# Reading a nanobody interface on glycine cleavage H-protein

Our target is the glycine cleavage H-protein from Aerococcus, or possibly one domain of it. The site we are looking at is mostly a surface of strands, bordered by loop and helix residues.

Target sequence: MEKVYTDNGLWLTQTADKQVIIGLSKAGQEEFGDISFINYLVDQDLVAGEAFVSIEAEKAVTDILAPLSGKLVGKNEKAEGTPTDLNSDKDNLNWLVAVEPSSAFDPTTFKPEETK

Starting nanobody, 125 residues: QVQLVESGGGSVQAGGSLRLSCAASGSTIDDYTVGWFRQAPGKEREGVAALLVLYEIPYYANSVKGRFTVSLDNAKNTVYLQMNSLKPEDTALYYCAAGRSVKIGEIKLSAFDYWGQGTQVTVSA

Structure prediction before any mutation:
């Protein structure tokens, strides 16, 4: 599936099994700068509009709000040990969480193109 | 259609390490989840580890978490299972498998469509 985007610096894509992968978009990377620390604020569930991860970066410490609600099925544990992975242009490095959404994912509620 | 061939099995003493390879041919594995399964004598086949290839998202059975690592060499169309701190309980025939519609966090036999022939791992006390 093609990526869709949020205003707060995330990309989202849906897997064949209707799970959603969420990562740090190029716009988010540019907004935050070089990342030195990531701390996941949730273990089991994402709740739309509530913070799910905290990023310590060159320009700020930012709590990022979840773009949808669902069950957390994966975290990027490698990035906890190597936070600079999150500044990469490769999706397999800059992803944050995998989620089983609580309602059917609707990509039309997100942006089809990245904005700054 | 993808074809899978496992290699790297062998005998090792407890505490040792082995690296298994799952070489894929016939198509790229980018659209697949590659899973590792094992079957000990007299036991049912069980899921060990899996990798959602496109995003390189790994996940593991609790019994191997922290000891086993799954990784990808995309140029060789090959998935590896690095097995560290091996125990006699890890003795089994190890299979790799591929499926297109595999949920992240679950390693179920029924979700995998293509299977290798297996490679034996023996861990002596």
């Amino acid at each position: 599936m093609e990526k869709v985007y949020t205003d707060n610096g995330l990309w989202l894509t849906q897997t064949a099994d209707k799970q959603v992968i969420i990562g740090l978009s190029k716009a988010g990377q540019e907004e935050f700068g070089d990342i030195s620390f990531i701390n996941y604020l949730v273990d089991q569930d994402l709740v739309a509009g509530e913070a799910f991860v905290s990023i310590e970066a060159e320009k700020a410490v930012t709590d990022i709000l979840a773009p949808l609600s669902g069950k957390l099925v994966g975290k990027n544990e490698k990035a906890e040990g190597t936070p600079t992975d999150l500044n990469s242009d490769k999706d397999n490095l800059n992803w944050l969480v995998a989620v089983e959404p609580s309602s059917a994912f609707d990509p039309t509620t997100f942006k089809p193109e990245e904005t700054k | 259609q993808v074809q899978l061939v496992e290699s790297g099995g062998g005998s090792v003493q407890a505490g040792g390490s082995l690296r298994l390879s799952c070489a894929a041919s016939g198509s790229t594995i980018d659209d697949y989840t590659v899973g590792w399964f094992r079957q000990a004598p007299g036991k049912e086949r069980e899921g060990v580890a899996a990798l959602l290839v496109l995003y390189e998202i790994p996940y593991y059975a609790n019994s191997v978490k922290g000891r086993f690592t799954v990784s990808l060499d995309n140029a060789k169309n090959t998935v590896y299972l690095q097995m560290n701190s091996l125990k006699p309980e890890d003795t089994a025939l190890y299979y790799c498998a591929a499926g297109r519609s595999v949920k992240i966090g679950e390693i179920k036999l029924s979700a995998f469509d293509y299977w290798g022939q297996g490679t034996q791992v023996t861990v002596s006390a």

Numbering runs sequentially along each chain and follows no antibody scheme. Nothing here is measured in a lab: structures and outcomes alike come from a computer model.

At the start, the binder's CDR2 lies against the target's W11, T13, I21, D91, N92 and W95, while CDR3 meets the target's D17, Q19, V73, A98 and E100. A script picks the substitutions, always in the binder. Each design is built on the best so far, which we call the incumbent, and compared with it.

## 1. L52V

Computationally, the binder carrying L52V binds comparably to the incumbent. In CDR2, L52 only grazes the target's T15 and I21, and the shorter valine has no lasting contact. That light touch seems dispensable, and we keep the starting design.

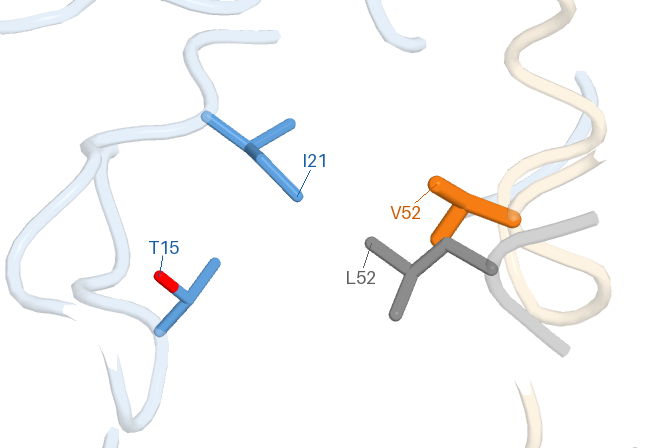
L52V near the target's T15 and I21, with the old side chain gray, the new one orange and target residues blue. Only one of the repeated predictions is pictured each time, with dashes for its possible hydrogen bonds; the text goes by what most predictions agree on, which may be fewer bonds.

## 2. L54Y

For L54Y, the model expects binding to rise. The CDR2 leucine hardly reaches the target's N92. Tyrosine rests against both D91 and N92, hydrogen-bonds to D91 and makes a backbone hydrogen bond with N92. Next door, the binder's Y55 trades the target's T13 for N92 and W95, while the binder's E56 lets go of N92. A broad ring with a polar tip plausibly suits this polar edge. This design becomes the incumbent.

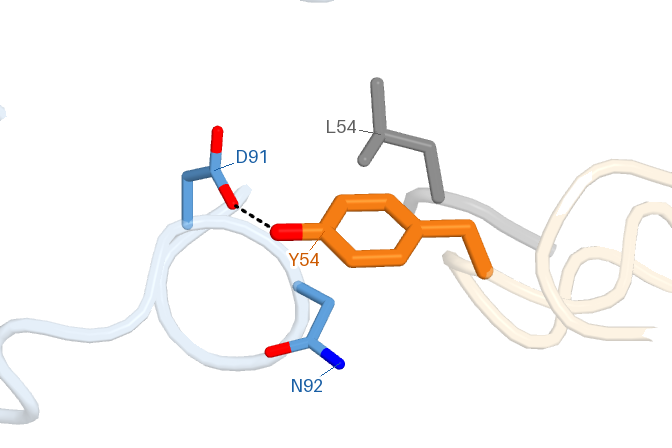
L54Y beside the target's D91 and N92.

## 3. S101L+V102L

In the S101L+V102L variant, predicted recognition of the target is far poorer than in the incumbent. In CDR3, S101 skims the target's A16 and D17, and V102 makes a backbone hydrogen bond with D17. With two leucines, the model cannot place the binder reliably. Extra bulk may disturb the loop, but we cannot say which substitution is responsible.

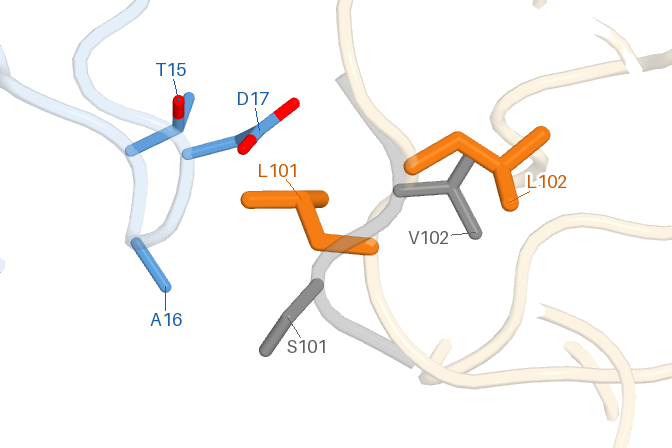
S101L+V102L with the target's T15, A16 and D17.

## 4. Y55R

What Y55R does to predicted binding is weaken it sharply. The binder's Y55 lies against the target's I21, N92 and W95, with a backbone hydrogen bond to W95. Arginine leaves no trustworthy arrangement of the complex. A flexible, charged chain is probably a poor replacement for a ring on this largely hydrophobic patch.

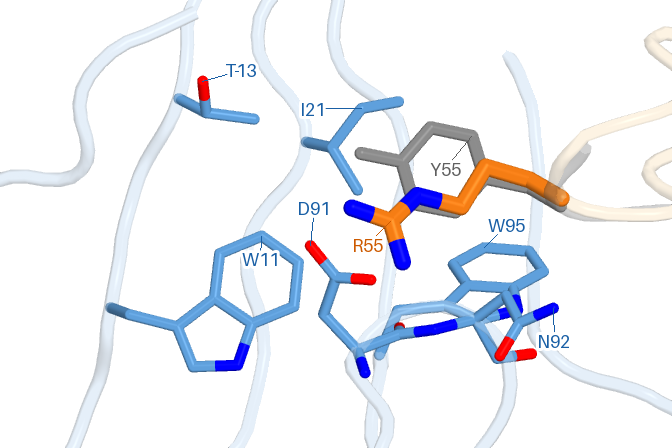
Y55R laid onto the earlier design's pose, with the target's W11, T13, I21, D91, N92 and W95.

## 5. Y55I+S101N

The binder carrying Y55I+S101N is computed to bind much less favorably than the incumbent. Isoleucine keeps only the target's I21, while asparagine settles against the target's D17. The binder shifts, and its Y54 loses N92 and hydrogen-bonds to the target's M1 backbone. Losing the ring is a likely cause, though the two substitutions are not separated here.

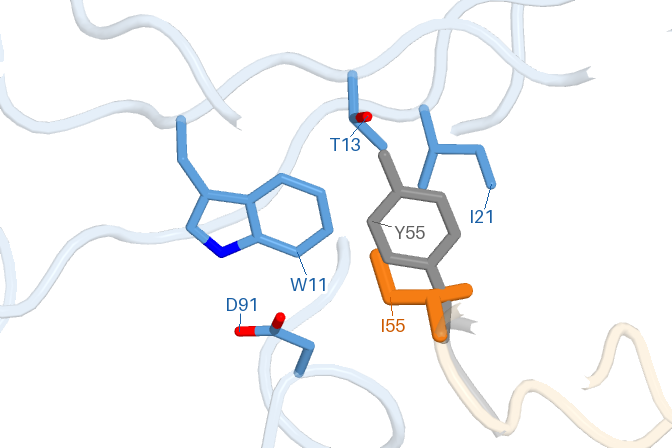
Y55I, with the old binder laid onto the new pose, near the target's W11, T13, I21 and D91.

## 6. Y55D+S101H

For Y55D+S101H, the model expects binding to fall steeply. It finds no dependable pose, so we have no new contacts to read. Aspartate would put a small, charged group where the ring covered the target's I21 and W95, which looks costly. The histidine's share is unknown.

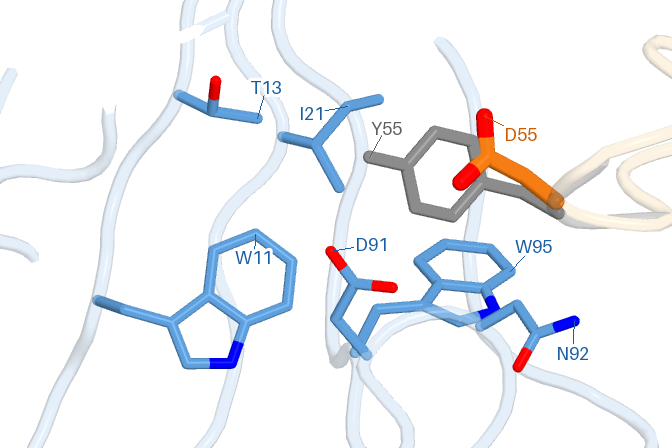
Y55D laid onto the earlier design's pose, with the target's W11, T13, I21, D91, N92 and W95.

## 7. Y54Q

In the Y54Q variant, modelled recognition is poorer than in the incumbent. Glutamine gives up the tyrosine's hydrogen bonds and packing at the target's D91 and N92, keeping just a faint touch on N92. The binder's Y55 also stops packing against N92 and W95. Since both leucine and glutamine trail tyrosine, I infer that the ring helps seat this stretch of CDR2. We keep Y54.

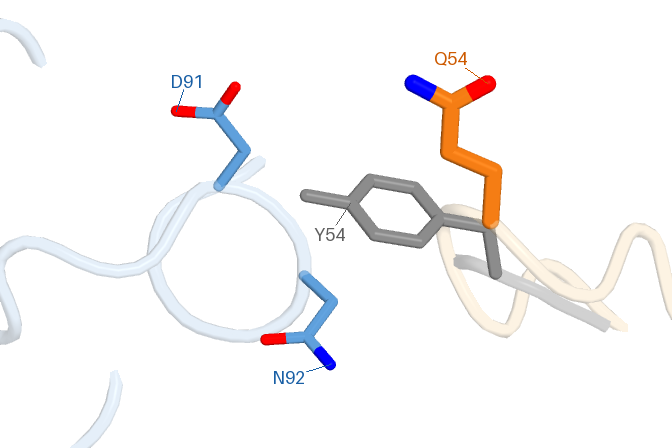
Y54Q beside the target's D91 and N92.

## 8. V34I+S101K

What V34I+S101K does to predicted binding is strengthen it. Position 34, in CDR1, has no persistent target contact with either side chain. Lysine at 101 only brushes the target's A16, and the binder's K103 loses its packing against Q19. These contacts do not explain the gain. Isoleucine might support the fold, or lysine might suit the acidic neighborhood, but neither is tested alone. Both go into the new incumbent.

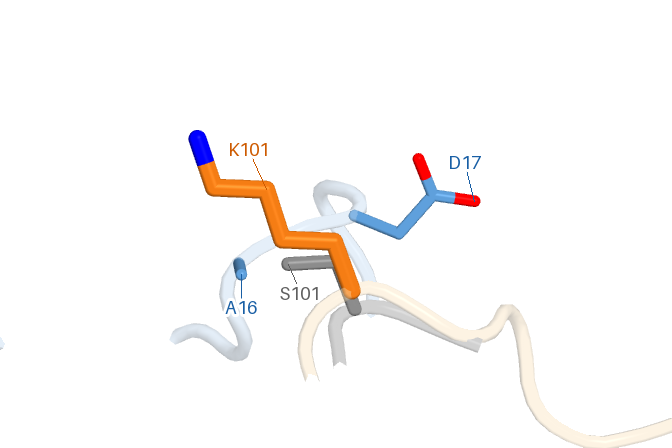
S101K near the target's A16 and D17.

## 9. Y55I+K103Y

Computationally, the binder carrying Y55I+K103Y compares very unfavorably with the incumbent. Isoleucine again holds only the target's I21. In CDR3, K103 packs against the target's D17 and forms a salt bridge with E100, whereas tyrosine offers only a hydrogen bond to E100. The pose moves, and the binder's Y54 and I104 lose their backbone hydrogen bonds to N92 and Q19, respectively. Either substitution could contribute.

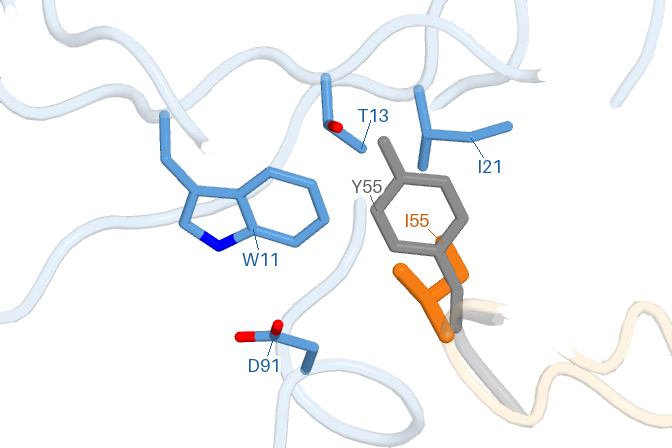
Y55I, with the old binder laid onto the new pose, beside the target's W11, T13, I21 and D91.

## 10. I57T

For I57T, the model expects binding to fall. Both side chains at this CDR2 position rest on the target's W95, and the binder's K103 even regains Q19. The contacts alone therefore give no clear reason. Presumably the smaller, more polar threonine covers the tryptophan less well, and isoleucine stays.

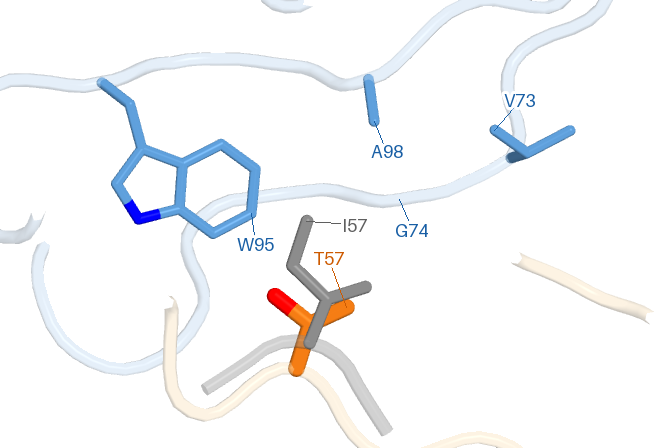
I57T with the target's V73, G74, W95 and A98.

## 11. Y55V

In the Y55V variant, predicted recognition is far poorer than in the incumbent. Valine scarcely reaches the target's I21 and N92 and loses W95. The binder's Y54 comes off N92 too, and new contacts from its E56 and I57 do not compensate. This single substitution suggests that being hydrophobic is not enough at 55.

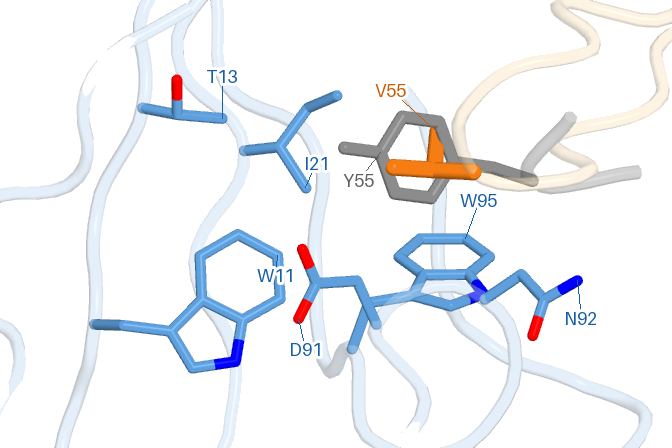
Y55V with the target's W11, T13, I21, D91, N92 and W95.

## 12. Y55L+I104D

What Y55L+I104D does to computed binding is weaken it greatly. In CDR3, I104 nestles against the target's Q19 and V73 and makes a backbone hydrogen bond with Q19. The variant has no convincing pose. It removes a ring from one loop and brings charge to a hydrophobic contact in the other, so we cannot apportion the loss.

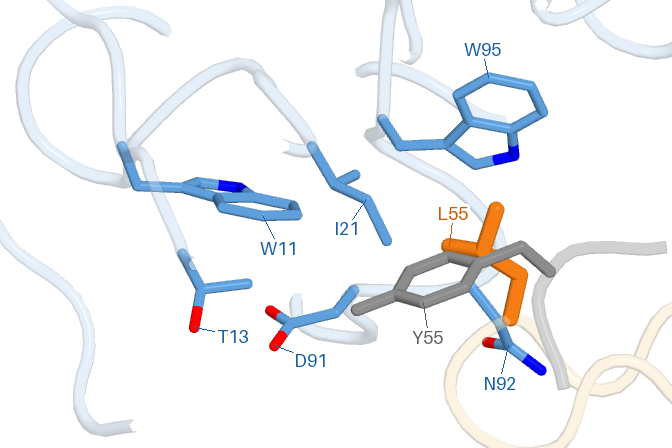
Y55L among the target's W11, T13, I21, D91, N92 and W95.

## 13. Y55F

The binder carrying Y55F is predicted to bind about as well as the incumbent. Phenylalanine preserves the packing on the target's I21, N92 and W95 and the backbone hydrogen bond to W95, and it also reaches M1, W11 and D91. So the ring appears to matter, while the hydroxyl is optional. The added contacts bring no clear benefit, and we retain Y55.

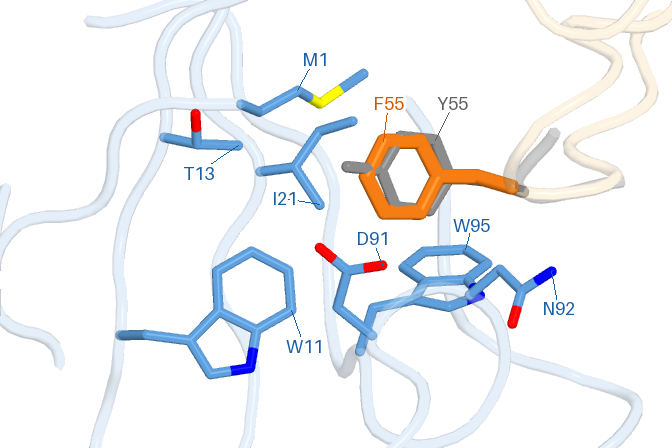
Y55F with the target's M1, W11, T13, I21, D91, N92 and W95.

## 14. Y55A

For Y55A, the model expects a large drop in binding. Alanine makes only glancing contact with the target's I21, N92 and W95. As with valine, the binder's Y54 loses its hold on N92. The two aromatic neighbors seem to support each other's placement.

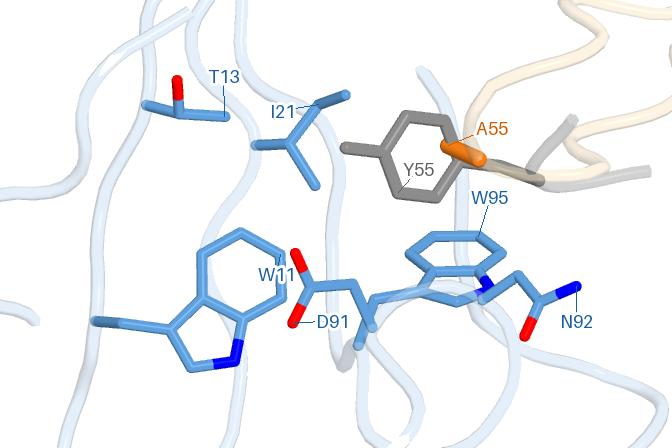
Y55A facing the target's W11, T13, I21, D91, N92 and W95.

## 15. I57L

In the I57L variant, modelled recognition improves on the incumbent. Leucine keeps the target's W95 and adds G74. It branches farther from the backbone than isoleucine or threonine, which may let it fit against the glycine. The binder's K103 regains Q19, but that also happens with threonine, so it is an unlikely explanation. We carry L57 forward.

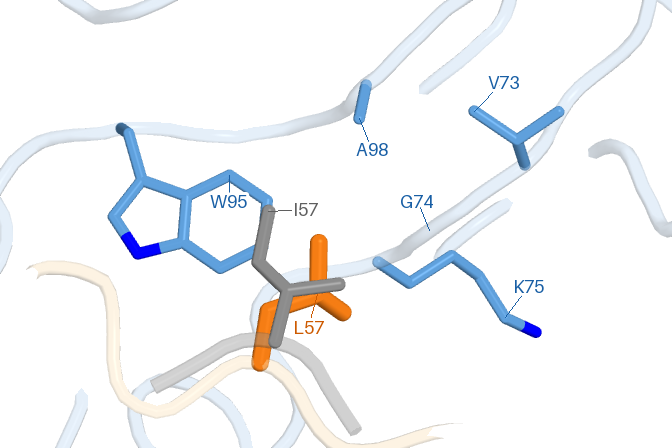
I57L with the target's V73, G74, K75, W95 and A98.

## 16. I104K

What I104K does to predicted binding is weaken it severely. Where isoleucine sits against the target's Q19 and V73, lysine leaves the model unable to settle on a complex. With no second substitution involved, we can infer that this spot prefers a hydrophobic side chain, consistent with the earlier aspartate design. The incumbent stands.

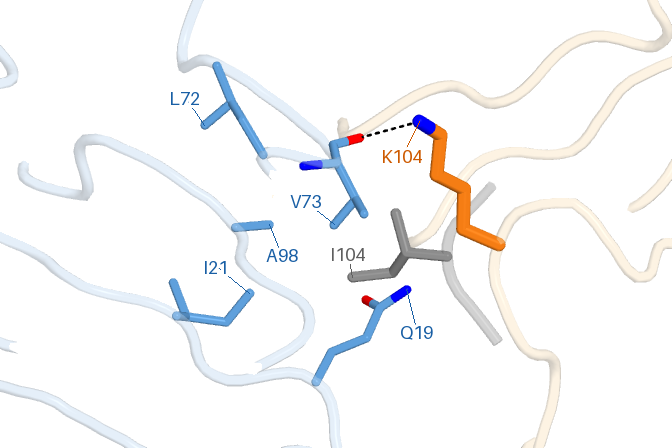
I104K with the target's Q19, I21, L72, V73 and A98.

## The overall best and what the target wants

The best design is number 15, carrying V34I+L54Y+I57L+S101K. Its predicted binding is far better than the starting design's, and the model is confident of its interface.

Final sequence: QVQLVESGGGSVQAGGSLRLSCAASGSTIDDYTIGWFRQAPGKEREGVAALLVYYELPYYANSVKGRFTVSLDNAKNTVYLQMNSLKPEDTALYYCAAGRKVKIGEIKLSAFDYWGQGTQVTVSA

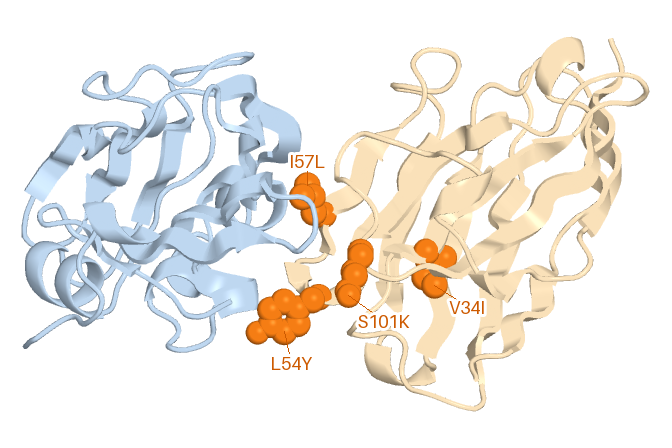
The whole final complex, with the target pale blue, the binder pale orange and side chains that differ from the start as orange spheres.

In CDR2, the predictions favor an aromatic ring at binder position 55, tyrosine or phenylalanine, over the target's I21, N92 and W95. Beside it, they favor tyrosine at 54, against the target's N92, and leucine at 57, bridging G74 and W95.

In CDR3, they favor hydrophobic isoleucine at 104, against the target's Q19 and V73. The binder's K103 keeps its salt bridge with the target's E100, though its value is never isolated. Likewise, the binder's I34 and K101 are supported only as a pair.

The predictions argue against small, aliphatic or charged replacements at 55, charge at 104, glutamine at 54, threonine at 57, and leucines at both 101 and 102. Above all, they favor keeping the ring at 55 and the hydrophobic contact at 104, one anchor in each loop.